# Tuning a minibinder against a PilZ domain-containing protein

The target is a PilZ domain-containing protein.

Target sequence: MPLNMDQDTKTNGSREHAFEKFSIDRPGKIIFVGHHLSTKTSFRCLIRSISLHGAELEVSPHLPVPNNFFLEILGIHDDIGCTVIRREEEKVTVGFNMLIDAEFLHHVIRLNFETSH

Starting binder sequence: SDEEKIEEIENAIRLFEYMKKKPGKKKEYVYQSFKNMYDKLYEKFGKSGDKKVQELLEKFKRKLEEYISQ

Here is the predicted structure of the unmutated complex.
Amino acid sequence: MPLNMDQDTKTNGSREHAFEKFSIDRPGKIIFVGHHLSTKTSFRCLIRSISLHGAELEVSPHLPVPNNFFLEILGIHDDIGCTVIRREEEKVTVGFNMLIDAEFLHHVIRLNFETSH
Amino acid sequence: SDEEKIEEIENAIRLFEYMKKKPGKKKEYVYQSFKNMYDKLYEKFGKSGDKKVQELLEKFKRKLEEYISQ
Repeated sequence: MPLNMDQDTKTNGSREHAFEKFSIDRPGKIIFVGHHLSTKTSFRCLIRSISLHGAELEVSPHLPVPNNFFLEILGIHDDIGCTVIRREEEKVTVGFNMLIDAEFLHHVIRLNFETSH
Repeated sequence: SDEEKIEEIENAIRLFEYMKKKPGKKKEYVYQSFKNMYDKLYEKFGKSGDKKVQELLEKFKRKLEEYISQ
């Protein structure tokens, strides 16, 4: 179990609940393909929380984030398919198109802890 | 608006076309990710009266079916 997971101190801290969120501070990219010229486009973001089901991202509020995109997390090769649930200024809340597995989530959390070293 | 719905579906189709050609991605992962995306789009827009919206949803569905059947 990762040492710096915010949710570890709750009654269900070691369990994989649908709504358990872990606070992190990891750079990422929002990746999509524009309709004109079919050009790959990416916007930088900061992943502020992550769970098996989704994430909360911070993105410059002037950037036109599409409703459907892939999320790239710094240091991790795999992309995660995302759908926007809501947008509140800089905050973009997304649901993952597929649940991520617990081992992947654990890996993301460990990377975040290691880079704060 | 109907134009916004059209754009959202078109963006999803373009992203699918890009991702299915990206090397190193497993076919089953790509399929399931976009099948889930299609299901959410259908839930939101499947009852739209707009002809183009319906055409794009059917197009996306066919592309997904073709992809998995190969």

Every structure, gain, loss and tie described here is a computational estimate rather than a measurement.

## Trial 1

Problem. The binder's Glu8, in helix 1, hydrogen-bonds to target Asn67 and Asn68 and rests against Asn67. Is E8D positive, negative or null for predicted affinity?

Solution. Null, most likely. Asp8 makes the same contacts, so a shorter acid appears to reach well enough. The starting design remains the parent sequence, the best so far and the basis for the next trial.

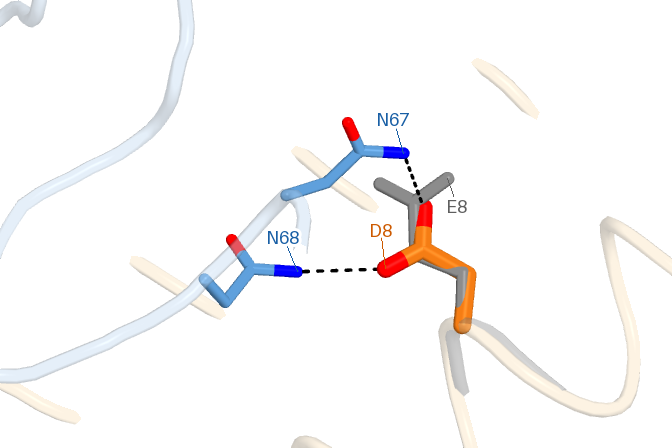
E8D beside target Asn67 and Asn68, with the old side chain gray, the new one orange and target residues blue. Here and below, any dashes link polar atoms that lie close in one sampled model; the description keeps to bonds found in a majority of the models.

## Trial 2

Problem. Binder Met19, in helix 1, lies against target Phe70. Is M19R an improvement over the parent sequence?

Solution. Yes, a large predicted improvement, and it is carried forward. Arg19 still meets Phe70 and adds a salt bridge to target Asp79. Its hydrocarbon stem and charged tip probably suit this pairing of ring and acid. Elsewhere, binder Leu15 gains contact with target Phe32 and Asn68, and binder Lys25 forms a salt bridge with target Asp78.

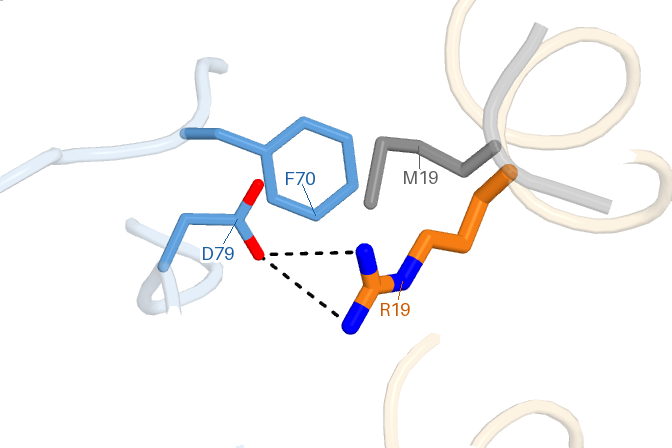
M19R with target Phe70 and Asp79.

## Trial 3

Problem. In helix 2, binder Met37 touches target Asn68 and Asn97. Would you expect M37Q to loosen the binder's hold?

Solution. Yes, the modelled hold loosens sharply, so Met37 stays. Gln37 hydrogen-bonds to Asn68 but leaves Asn97. Although helix 1 gains contacts, binder Asn36 and Lys40 lose their packing against target Asn97 and Thr83, respectively. The new bonds may not repay a poorer fit along helix 2.

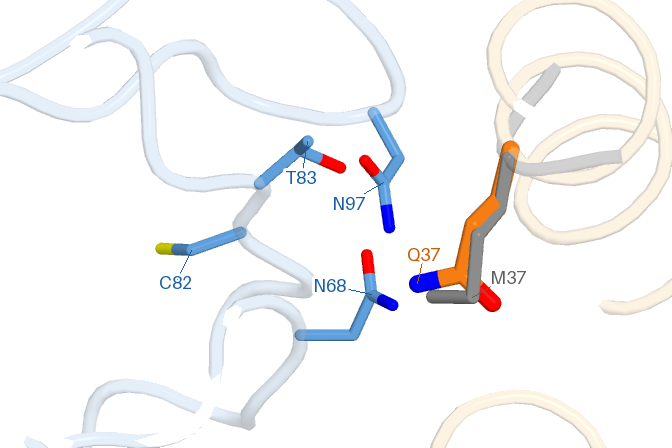
M37Q with target Asn68, Cys82, Thr83 and Asn97.

## Trial 4

Problem. Binder Ser33, in helix 2, contacts target Met98. How does S33M rate for predicted affinity: positive, negative or null?

Solution. Positive, most likely, and the change joins the parent sequence. Met33 reaches target Phe70 as well as Met98, plausibly filling a hydrophobic space that serine is too small and polar to occupy.

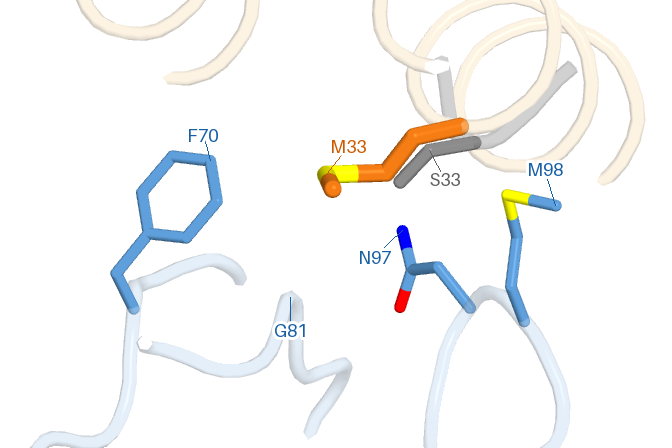
S33M among target residues including Phe70 and Met98.

## Trial 5

Problem. Binder Glu8 now rests against target Asn67 and hydrogen-bonds to it. Does E8H improve on the parent sequence?

Solution. No, it is predicted to be a long step backward, and Glu8 stays. His8 touches Asn67 without the hydrogen bond. Since aspartate is tolerated here, a carboxylate that accepts this bond seems more important than exact length.

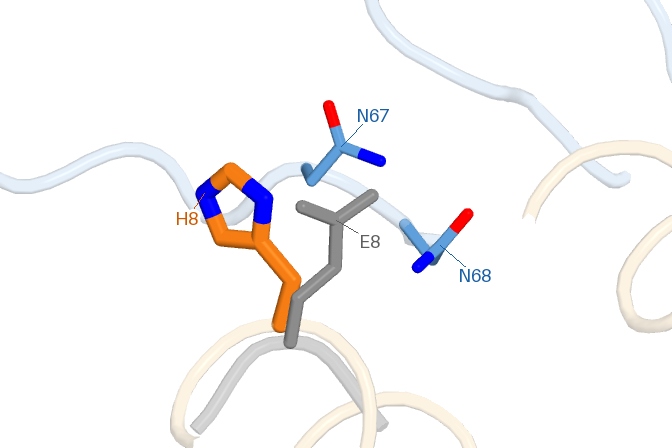
E8H with target Asn67 and Asn68.

## Trial 6

Problem. Binder Met33 sits against target Phe70 and Met98. Would M33H weaken the binder's grip?

Solution. Yes, the computed grip weakens, and Met33 is retained. His33 keeps both partners, adds target Gly81 and Asn97, and hydrogen-bonds to the latter. These contacts do not explain the loss, though burying a rigid, polar ring may be costly.

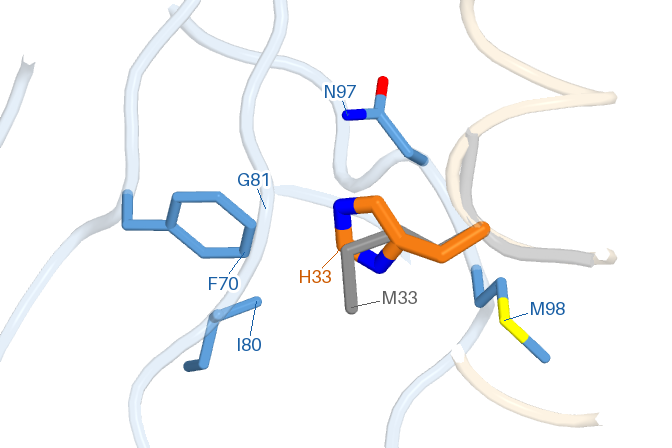
M33H with target Phe70, Ile80, Gly81, Asn97 and Met98.

## Trial 7

Problem. Binder Tyr29, in helix 2, leans on target Met98. Is the predicted effect of Y29R positive, negative or null?

Solution. Strongly negative, most likely, so Tyr29 stays. Arg29 trades the Met98 contact for a salt bridge with target Asp78. Covering the methionine with an aromatic ring appears to be worth more than this charge pair.

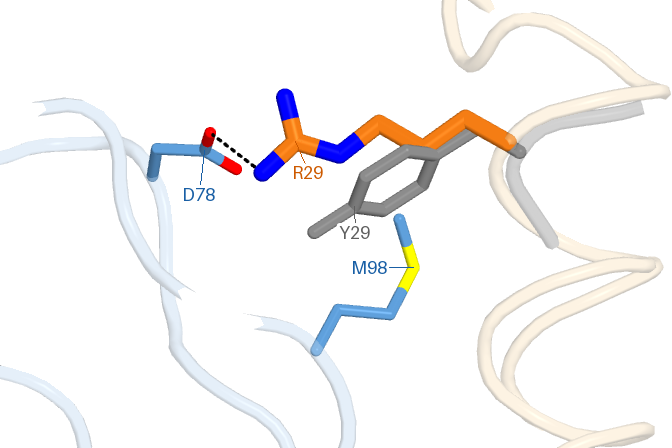
Y29R with target Asp78 and Met98.

## Trial 8

Problem. Binder Lys40, in helix 2, only grazes target Thr83, Phe96 and Asn97. Is K40L an advance on the parent sequence?

Solution. Yes, predicted binding improves, and the change is kept. Leu40 settles against Thr83, where its compact nonpolar side chain may suit the threonine's methyl group.

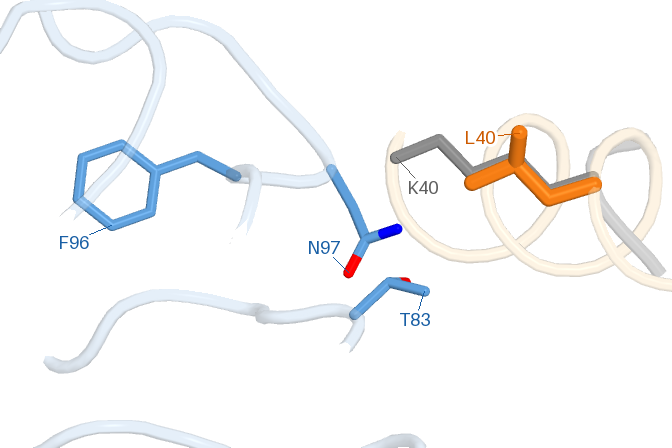
K40L with target Thr83, Phe96 and Asn97.

## Trial 9

Problem. Binder Lys44, further along helix 2, makes only glancing contact with target Asn67. Should K44M loosen the hold?

Solution. Yes, the predicted hold loosens greatly, and Lys44 stays. Met44 is just as marginal a contact, so the local picture offers no explanation. Indirect effects may contribute: binder Glu8 shifts its hydrogen bond to the backbone of Asn67, and binder Met37 loses target Asn97, although binder Asn11 gains target Pro66.

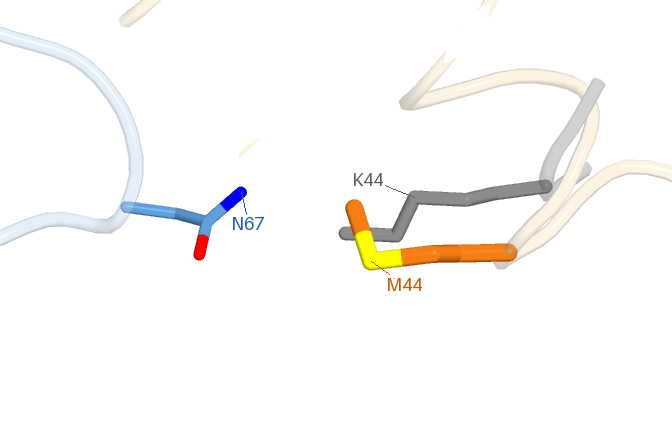
K44M with target Asn67.

## Trial 10

Problem. Binder Glu10, in helix 1, has no consistent contact with the target. Would you rate E10D positive, negative or null for predicted affinity?

Solution. Null, most likely, and the parent sequence stands. Asp10 merely brushes target His35, and swapping acids at the edge of the interface probably disturbs little.

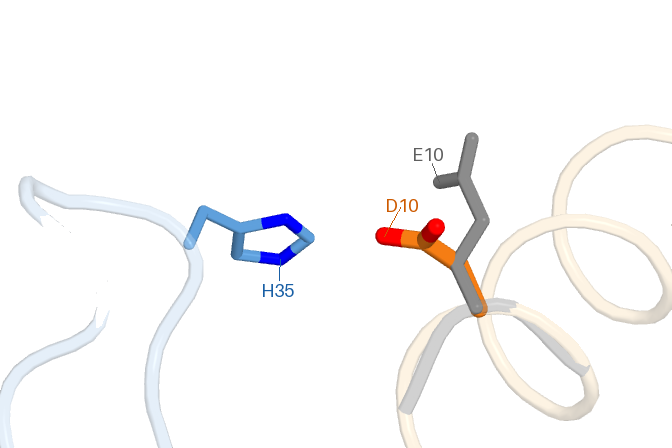
E10D with target His35.

## Trial 11

Problem. Binder Ala12, in helix 1, lightly touches target Asn68. Does A12T make a better binder than the parent sequence?

Solution. No, it is computed to be far worse, so Ala12 remains. Thr12 hydrogen-bonds to Asn68, and binder Tyr18 gains contact with target Lys40. Neither accounts for the drop. A beta-branched side chain may crowd this spot or sit poorly in the helix.

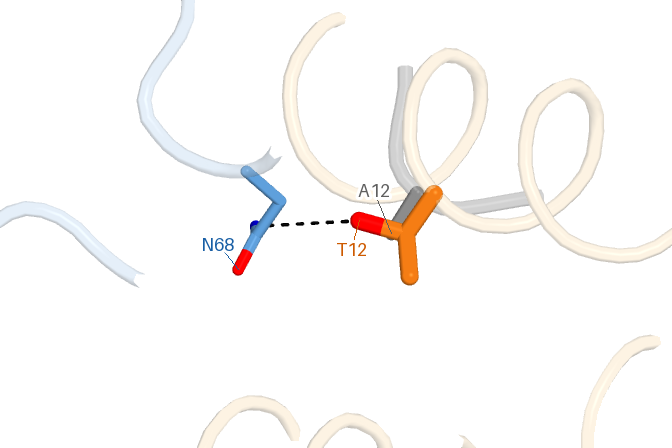
A12T with target Asn68.

## Trial 12

Problem. Binder Leu40 rests on target Thr83. Do you expect L40N to relax the binder's hold?

Solution. Yes, the modelled hold slackens, and Leu40 is retained. Asn40 only skims target Thr83 and Asn97. With both lysine and asparagine trailing leucine, nonpolar packing is the likely advantage here.

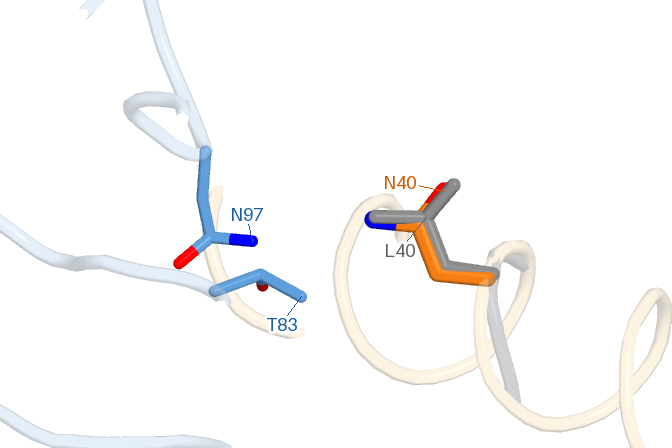
L40N with target Thr83 and Asn97.

## Trial 13

Problem. Binder Lys25, in the loop between helices 1 and 2, forms a salt bridge with target Asp78. Is K25H positive, negative or null for predicted affinity?

Solution. Very negative, most likely, and Lys25 stays. His25 cannot be placed reliably, so its contacts are unknown. Histidine is mostly uncharged at neutral pH, which makes loss of the salt bridge a plausible but unconfirmed cause.

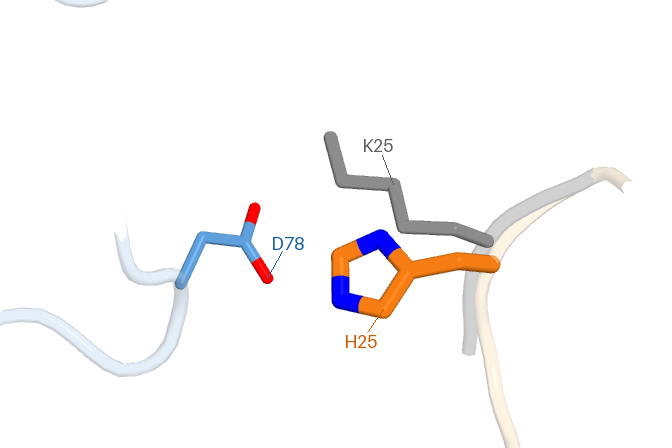
K25H with target Asp78.

## Trial 14

Problem. Binder Leu15, in helix 1, nestles among target Phe32, Asn68, Phe69 and Phe70. Is L15M an improvement?

Solution. No, it is a major predicted setback, and Leu15 is kept. Met15 loses Phe32, and binder Met33 loses Phe70, though binder Tyr18 picks up target Lys40. Both side chains are hydrophobic, so leucine's branched shape probably matters.

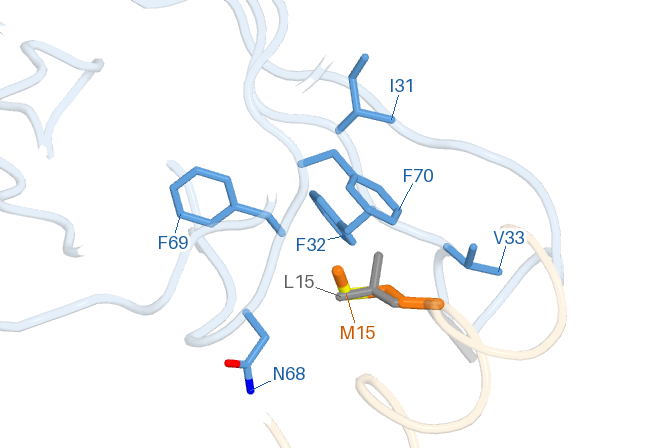
L15M among target residues including Phe32, Asn68, Phe69 and Phe70.

## Trial 15

Problem. Binder Asn36, in helix 2, hydrogen-bonds to the backbone of target Asn97. Would N36Y loosen the grip?

Solution. Yes, the computed grip is much looser, so Asn36 stays. Tyr36 lies against Asn97 without that bond, and binder Met37 loses its own contact with Asn97. The bulky ring seems a poor substitute for a small, well-placed amide.

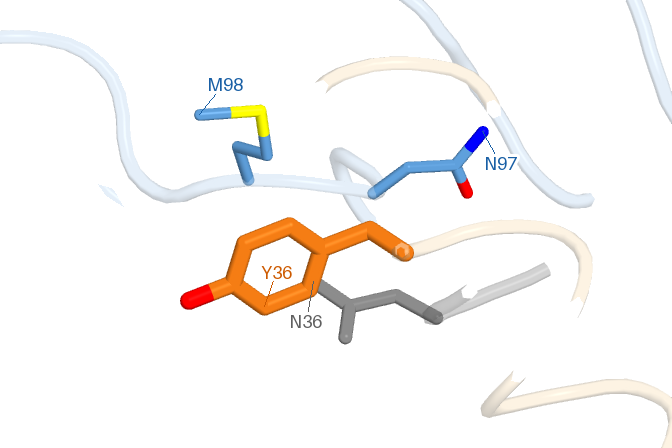
N36Y with target Asn97 and Met98.

## Trial 16

Problem. Binder Met33 spans target Phe70 and Met98. For predicted affinity, is M33A positive, negative or null?

Solution. Heavily negative, most likely, and Met33 remains. Ala33 scarcely reaches target Asn97 and Met98 and misses Phe70. Serine, histidine and alanine all trail methionine, suggesting that this position needs both reach and nonpolar character.

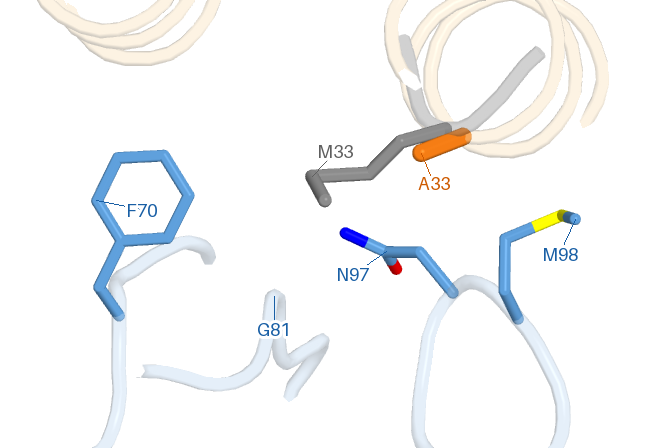
M33A with target Phe70, Gly81, Asn97 and Met98.

## The resulting design and what the target wants

The best design is M19R+S33M+K40L. It is predicted to bind far better than the start, and its interface is modelled with confidence.

Final binder sequence: SDEEKIEEIENAIRLFEYRKKKPGKKKEYVYQMFKNMYDLLYEKFGKSGDKKVQELLEKFKRKLEEYISQ

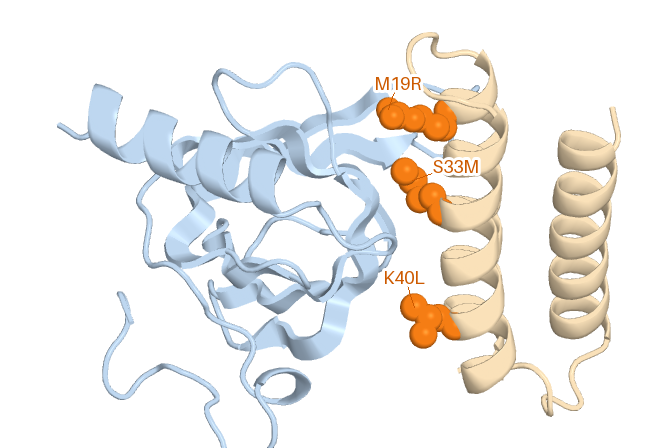
The final complex, with the target pale blue, the binder pale orange and the side chains of M19R+S33M+K40L as orange spheres.

The predictions favor hydrophobic cover for the target's Phe70 and Met98. On the binder, that means leucine at 15 against the phenylalanines, tyrosine at 29 against Met98, and methionine at 33 reaching both Phe70 and Met98. Binder Met37 and Leu40 extend the nonpolar packing to target Asn68, Asn97 and Thr83.

They also favor positive charge facing target Asp78 and Asp79, supplied by binder Arg19 and Lys25, along with the untested Lys22. An acid at binder position 8 suits target Asn67, and a small amide at 36 suits the backbone of target Asn97. Binder Asn11, Arg14, Tyr18, Gln32 and Phe34 also make contacts, but no trial probes them.

The predictions argue against trading hydrophobic packing for a polar contact, shrinking binder position 33, or replacing the polar partners at 8, 25 and 36 with the rings tried here. An added hydrogen bond is no assurance of a gain, and even lightly engaged binder residues such as Ala12 and Lys44 can be costly to change.